# Antibody Fv variants against a DUF1492 domain-containing protein

Target, a DUF1492 domain-containing protein: MAENTAEVVDILRGYGRACDELESLTEEHNRIISALYSITSDPSSSGGGSSADKLGGGVARLVDLCNQIDDEIKRYIEARDRARSLVRAVMRSNIQLGQCLHYRYIDRDKPSVAAYRMGYTDRNYRRVHTRALQLAQEIIDLGAER

Starting Fv, with heavy and light chains each numbered sequentially: VH: QVQLQESGPGLVKPSETLSLTCTVSGFLVLFANLHWVRQAPGKGLEWLGVINKVGFTYYNTPFTSRLTISVDTSKNQFSLKLSSVTAADTAVYYCAREKNKAFAHWGQGTLVTVSS VL: EIVLTQSPDFQSVTPKEKVTITCRASQSVLDLLHWYQQKPDQSPKLLIKHISTLESGIPSRFSGSGSGTDFTLTINSLEAEDAATYYCQQTILKPFTFGQGTKLEIK

All structures and binding changes here are computed by a model rather than measured.

## 1. Light S28->I

When light S28->I is modeled, the complex is about as stable as before, so the parent sequence stays. This CDR-L1 residue hydrogen-bonds to target Y116 through its backbone, which isoleucine can do just as serine does.

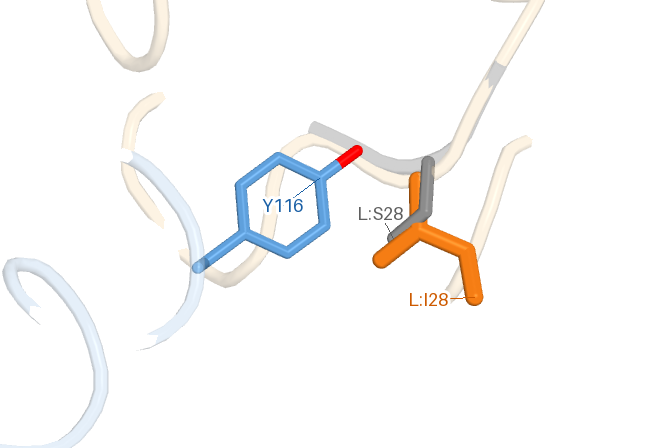
Light S28->I beside target Y116, with the old side chain gray, the new one orange and target residues blue. The close-ups each come from a single predicted structure, whose polar contacts are dashed; the description keeps to bonds found in a majority of the models.

## 2. Light L30->Y

With light L30->Y, the predicted hold on the target is neither tighter nor looser, and leucine is retained. Leucine in CDR-L1 rests against target V113 and Y116, while tyrosine touches only Y116. The larger ring may make up for the missing contact.

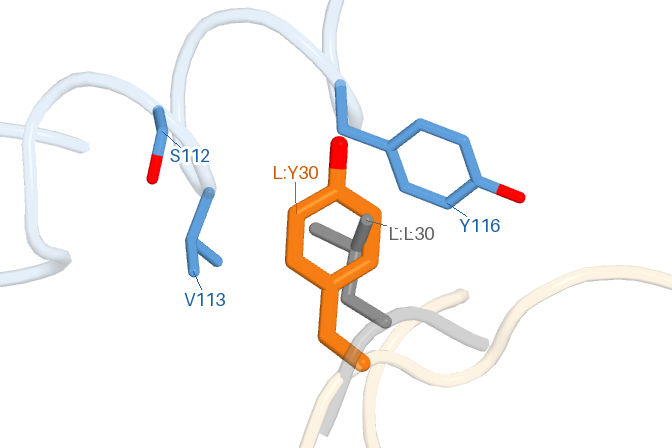
Light L30->Y with target S112, V113 and Y116.

## 3. Heavy K101->W

Given heavy K101->W, the model expects improved binding, and this variant becomes the parent sequence. The CDR-H3 lysine forms a salt bridge with target D109 and a hydrogen bond to the D107 backbone, but sits near the positive R117. Tryptophan hydrogen-bonds to target D109 and lies against D107 and R117. Added surface and relief from charge repulsion plausibly outweigh the lost salt bridge.

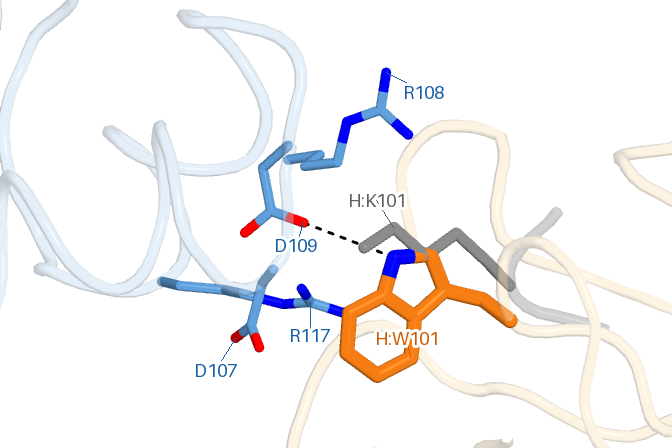
Heavy K101->W with target D107, R108, D109 and R117.

## 4. Heavy L30->D

Versus the parent sequence, heavy L30->D is predicted to be the weaker binder and is dropped. Leucine in CDR-H1 covers Y76 and I77 on a target helix, whereas aspartate offers only a backbone hydrogen bond to Y76. Heavy F31 now reaches target I73 and light I92 reaches target V113, but these additions apparently cannot offset putting a charge beside a hydrophobic patch.

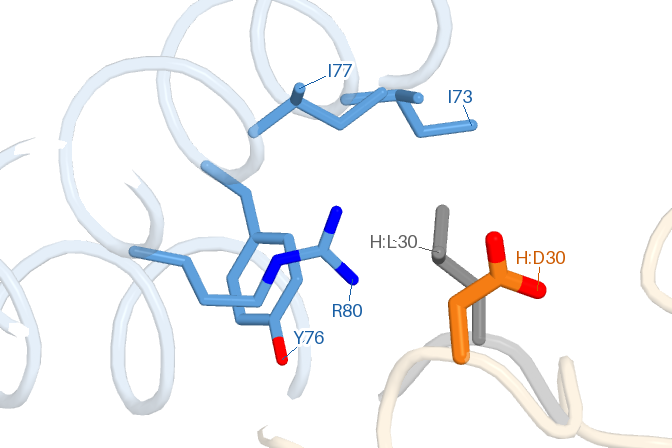
Heavy L30->D with target I73, Y76, I77 and R80.

## 5. Light I92->E

In this model, light I92->E appears to leave the Fv far worse at binding, so it is discarded. The CDR-L3 isoleucine leans on target Y116 while its backbone hydrogen-bonds to R117. The glutamate variant cannot be placed reliably on the target, so loss of nonpolar contact is only a guess at the cause.

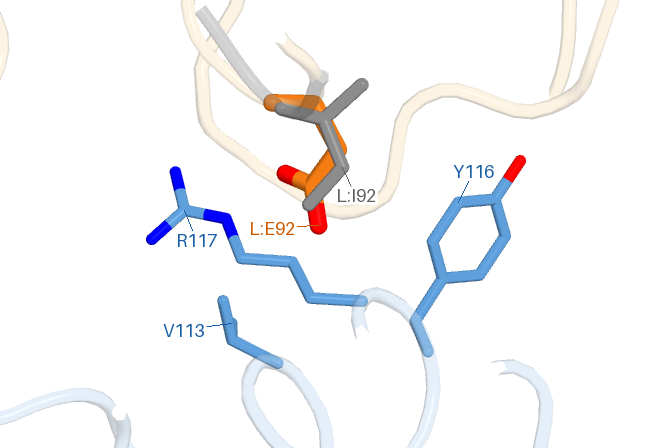
Light I92->E overlaid on the parent's pose, with target V113, Y116 and R117.

## 6. Heavy K53->Y

Heavy K53->Y is predicted to reduce affinity relative to the parent sequence and is not kept. Both CDR-H2 side chains touch target Y15, and tyrosine adds a hydrogen bond to the I106 backbone. However, heavy K99 loses its salt bridge with target E23, which may cost more than the new bond provides.

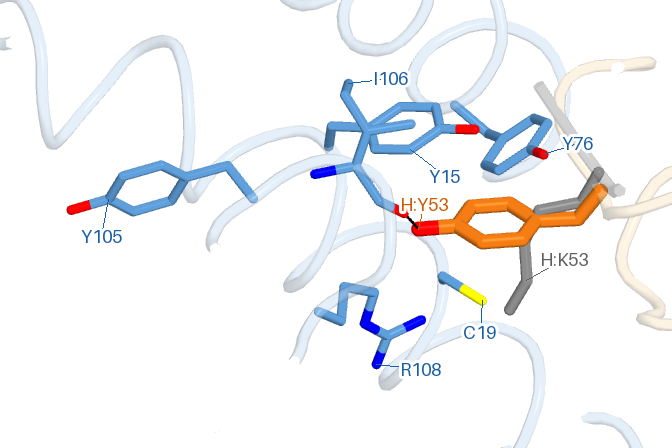
Heavy K53->Y with target Y15, C19, Y76 and I106.

## 7. Heavy F31->I

Modeling heavy F31->I gives a more stable complex, making this the new parent sequence. Phenylalanine in CDR-H1 contacts target L22 and Y76, and the smaller isoleucine reaches C19 and E23 as well.

The neighbors adjust too. The heavy G26 backbone gains a hydrogen bond to target N30, heavy L28 meets target L22, and heavy L30 trades target I77 for I73. Although heavy F56 loses target R88, the compact side chain seems to seat CDR-H1 better against the helices.

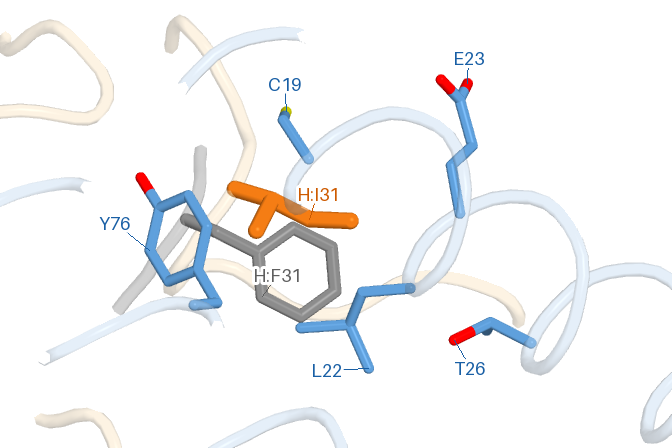
Heavy F31->I with target C19, L22, E23 and Y76.

## 8. Heavy L30->D alongside heavy I31

With heavy L30->D in the updated parent sequence, the predicted hold is far looser, and leucine stays. Aspartate preserves the backbone hydrogen bond to target Y76 but gives up the packing against I73 and Y76. Heavy I31 and heavy K53 also lose touch with target C19, so the disruption appears to spread beyond the mutated residue.

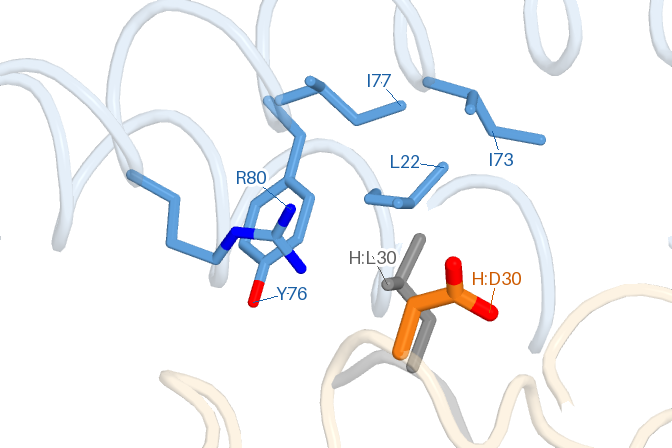
Heavy L30->D with target L22, I73, Y76 and I77.

## 9. Heavy L30->I

For heavy L30->I, the model expects essentially unaltered binding, so the parent sequence stands. Isoleucine keeps both the packing and the backbone hydrogen bond at target Y76, exchanging I73 for I77. Together with the aspartate variants, this suggests that hydrophobic character matters more here than exact branching.

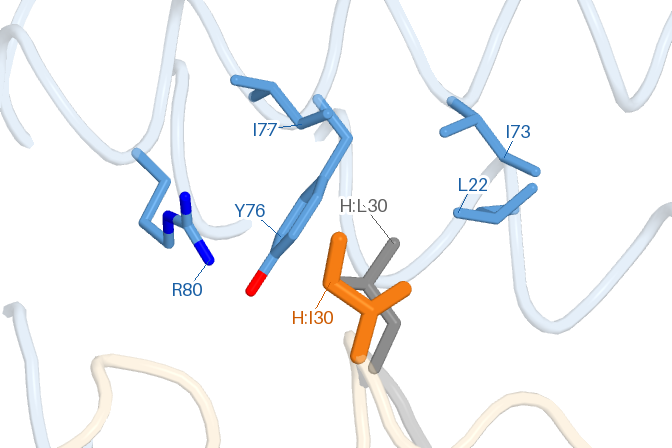
Heavy L30->I with target I73, Y76 and I77.

## 10. Heavy I31->T and heavy V54->I

The variant combining heavy I31->T and heavy V54->I is computed to bind more weakly than the parent sequence, and neither mutation is kept. Threonine retains target L22 and Y76 but loses C19 and E23. Heavy L30 also lets go of target I73, and heavy K53 of target C19. In CDR-H2, heavy I54 keeps valine's contacts and adds packing against target R84. The losses point toward the smaller, polar threonine, though the mutations are not tested separately.

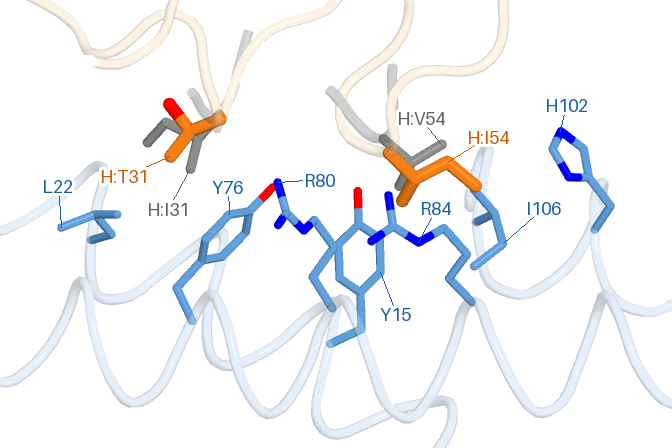
Heavy I31->T and heavy V54->I with target Y15, L22, Y76, R80, R84 and I106.

## 11. Light I92->W

In the model, light I92->W makes the Fv much worse at binding and is set aside. No dependable bound arrangement emerges, so contacts cannot explain the result. Tryptophan may be too bulky for isoleucine's place beside target Y116.

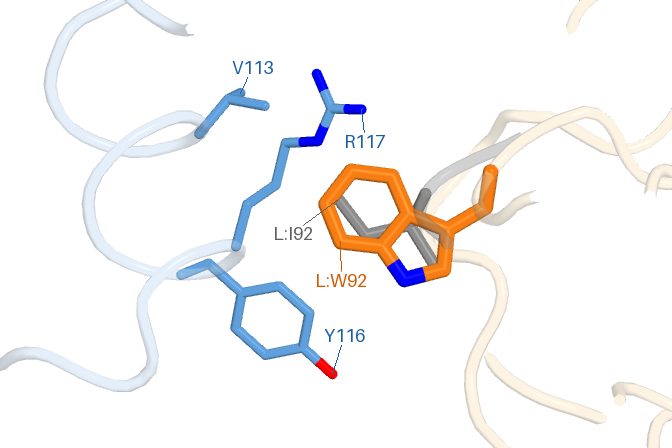
Light I92->W with target V113, Y116 and R117.

## 12. Heavy I31->E

Compared with the parent sequence, heavy I31->E is predicted to lower affinity, so isoleucine remains. Glutamate touches and hydrogen-bonds to target T26, abandoning C19, L22, E23 and Y76. Heavy L30 loses target I73, and heavy K53 loses target Y15 and C19. New contacts of heavy F56 with target R84 and heavy W101 with target D109 seem too little to repay vacating a largely nonpolar site.

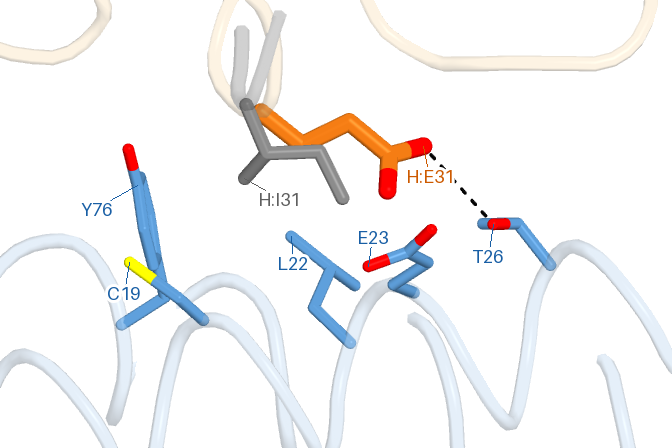
Heavy I31->E with target C19, L22, E23, T26 and Y76.

## 13. Heavy F56->E and heavy W101->Y

When heavy F56->E and heavy W101->Y are modeled together, the complex is stabilized, and both enter the parent sequence. In CDR-H2, glutamate replaces phenylalanine's packing against target H102 with a hydrogen bond, although it lies near the negative D107. Tyrosine keeps the hydrogen bond to target D109, adds another to the K110 backbone, and shifts its packing from D107 and R117 to D109, K110 and V113.

Elsewhere, heavy V54 gains target R84, heavy K53 loses target Y15, and light K94 approaches the like-charged target R117. The new hydrogen bonds may outweigh the repulsions, but neither mutation can be credited alone.

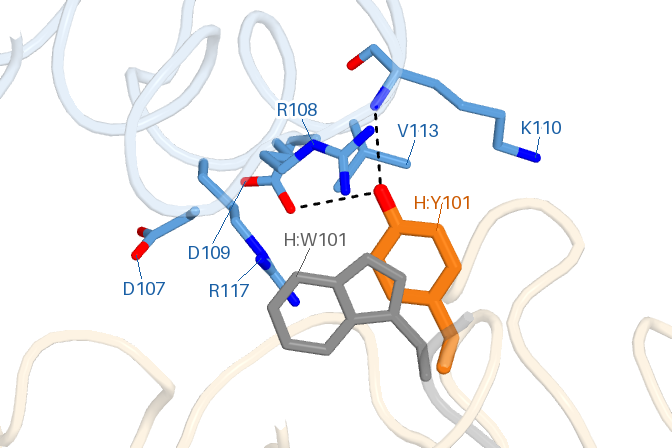
Heavy W101->Y with target D107, D109, K110, V113 and R117.

## 14. Heavy V54->I and heavy E56->D

After heavy V54->I and heavy E56->D, the predicted hold is about the same, and the parent sequence is retained. Isoleucine adds target Y15 to valine's contacts with R80, R84 and I106. The shorter aspartate only grazes target H102, losing the hydrogen bond but also the close approach to D107. These gains and losses may cancel.

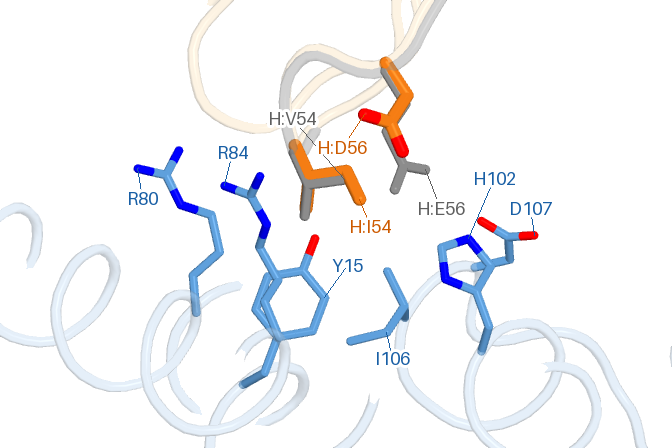
Heavy V54->I and heavy E56->D with target Y15, R80, R84, H102, I106 and D107.

## 15. Light I92->Y

Against the parent sequence, light I92->Y is expected to be the weaker binder and is not adopted. Isoleucine contacts target V113 and Y116. Tyrosine lies against target Y116 and R117, keeps the backbone bond to R117, and adds a hydrogen bond to the Y116 backbone.

Its neighbors fare less well around target Y116: light Q27 loses its hydrogen bond, light S28 swaps its backbone bond for simple packing, and light L93 loses contact. The larger ring probably disturbs how the light chain cradles that residue.

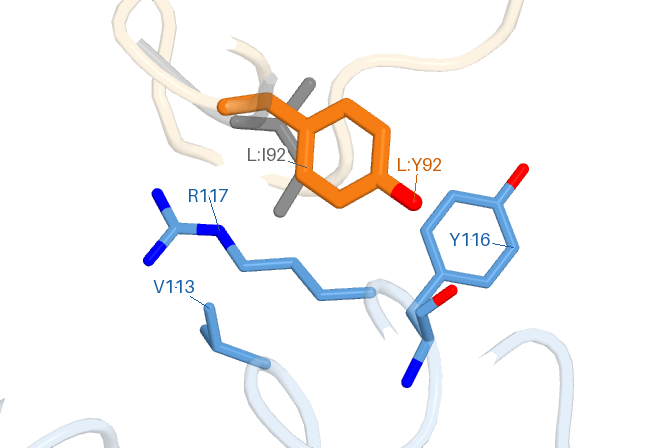
Light I92->Y with target V113, Y116 and R117.

## 16. Heavy K53->G

In this model, heavy K53->G leaves the Fv no better or worse at binding, so lysine stays. Glycine keeps the backbone hydrogen bond to target Y76 while shedding both the C19 contact and a positive charge near target R108. The lysine side chain seems to offer little net benefit.

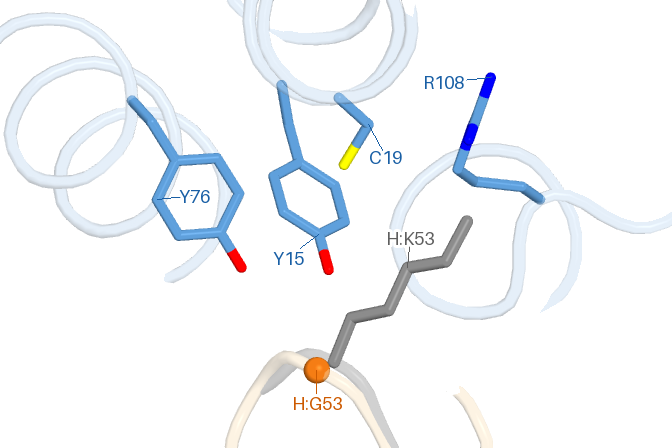
Heavy K53->G with target Y15, C19, Y76 and R108.

## What the predictions favor

The best design carries heavy F31->I, heavy F56->E and heavy K101->Y. It is predicted to bind far better than the start, with a confidently modeled interface.

Its sequence: VH: QVQLQESGPGLVKPSETLSLTCTVSGFLVLIANLHWVRQAPGKGLEWLGVINKVGETYYNTPFTSRLTISVDTSKNQFSLKLSSVTAADTAVYYCAREKNYAFAHWGQGTLVTVSS VL: EIVLTQSPDFQSVTPKEKVTITCRASQSVLDLLHWYQQKPDQSPKLLIKHISTLESGIPSRFSGSGSGTDFTLTINSLEAEDAATYYCQQTILKPFTFGQGTKLEIK

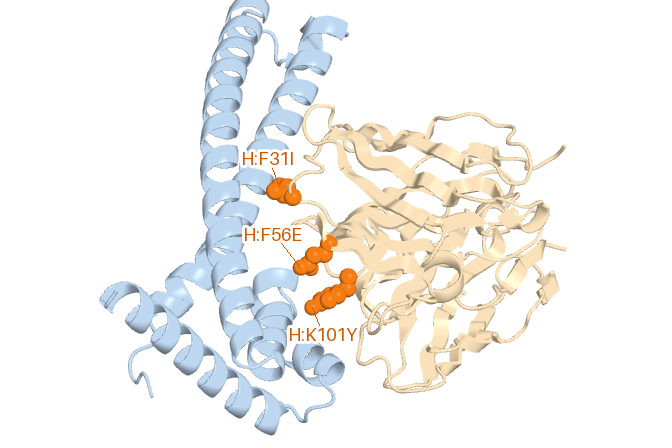
The whole final complex, with the target pale blue, the Fv pale orange and side chains that differ from the start as orange spheres.

The predictions favor aliphatic CDR-H1 side chains against target C19, L22, I73 and Y76: isoleucine at heavy 31 and leucine or isoleucine at heavy 30, supported by heavy L28. At heavy 101, they prefer a hydrogen-bonding aromatic to lysine, with the best result coming from tyrosine paired with heavy E56. Light 92 does best as isoleucine, among the residues surrounding target Y116. Modeled salt bridges also link heavy R97 to target E23, heavy K99 to target E23 and E27, and light D31 to target K110, though none of these positions is varied.

Light 28 tolerates isoleucine, light 30 tyrosine and heavy 53 glycine. The predictions argue against the acidic replacements tried at heavy 30, heavy 31 and light 92, and against large rings at light 92 or heavy 53, where a new hydrogen bond can come at the expense of other residues' contacts.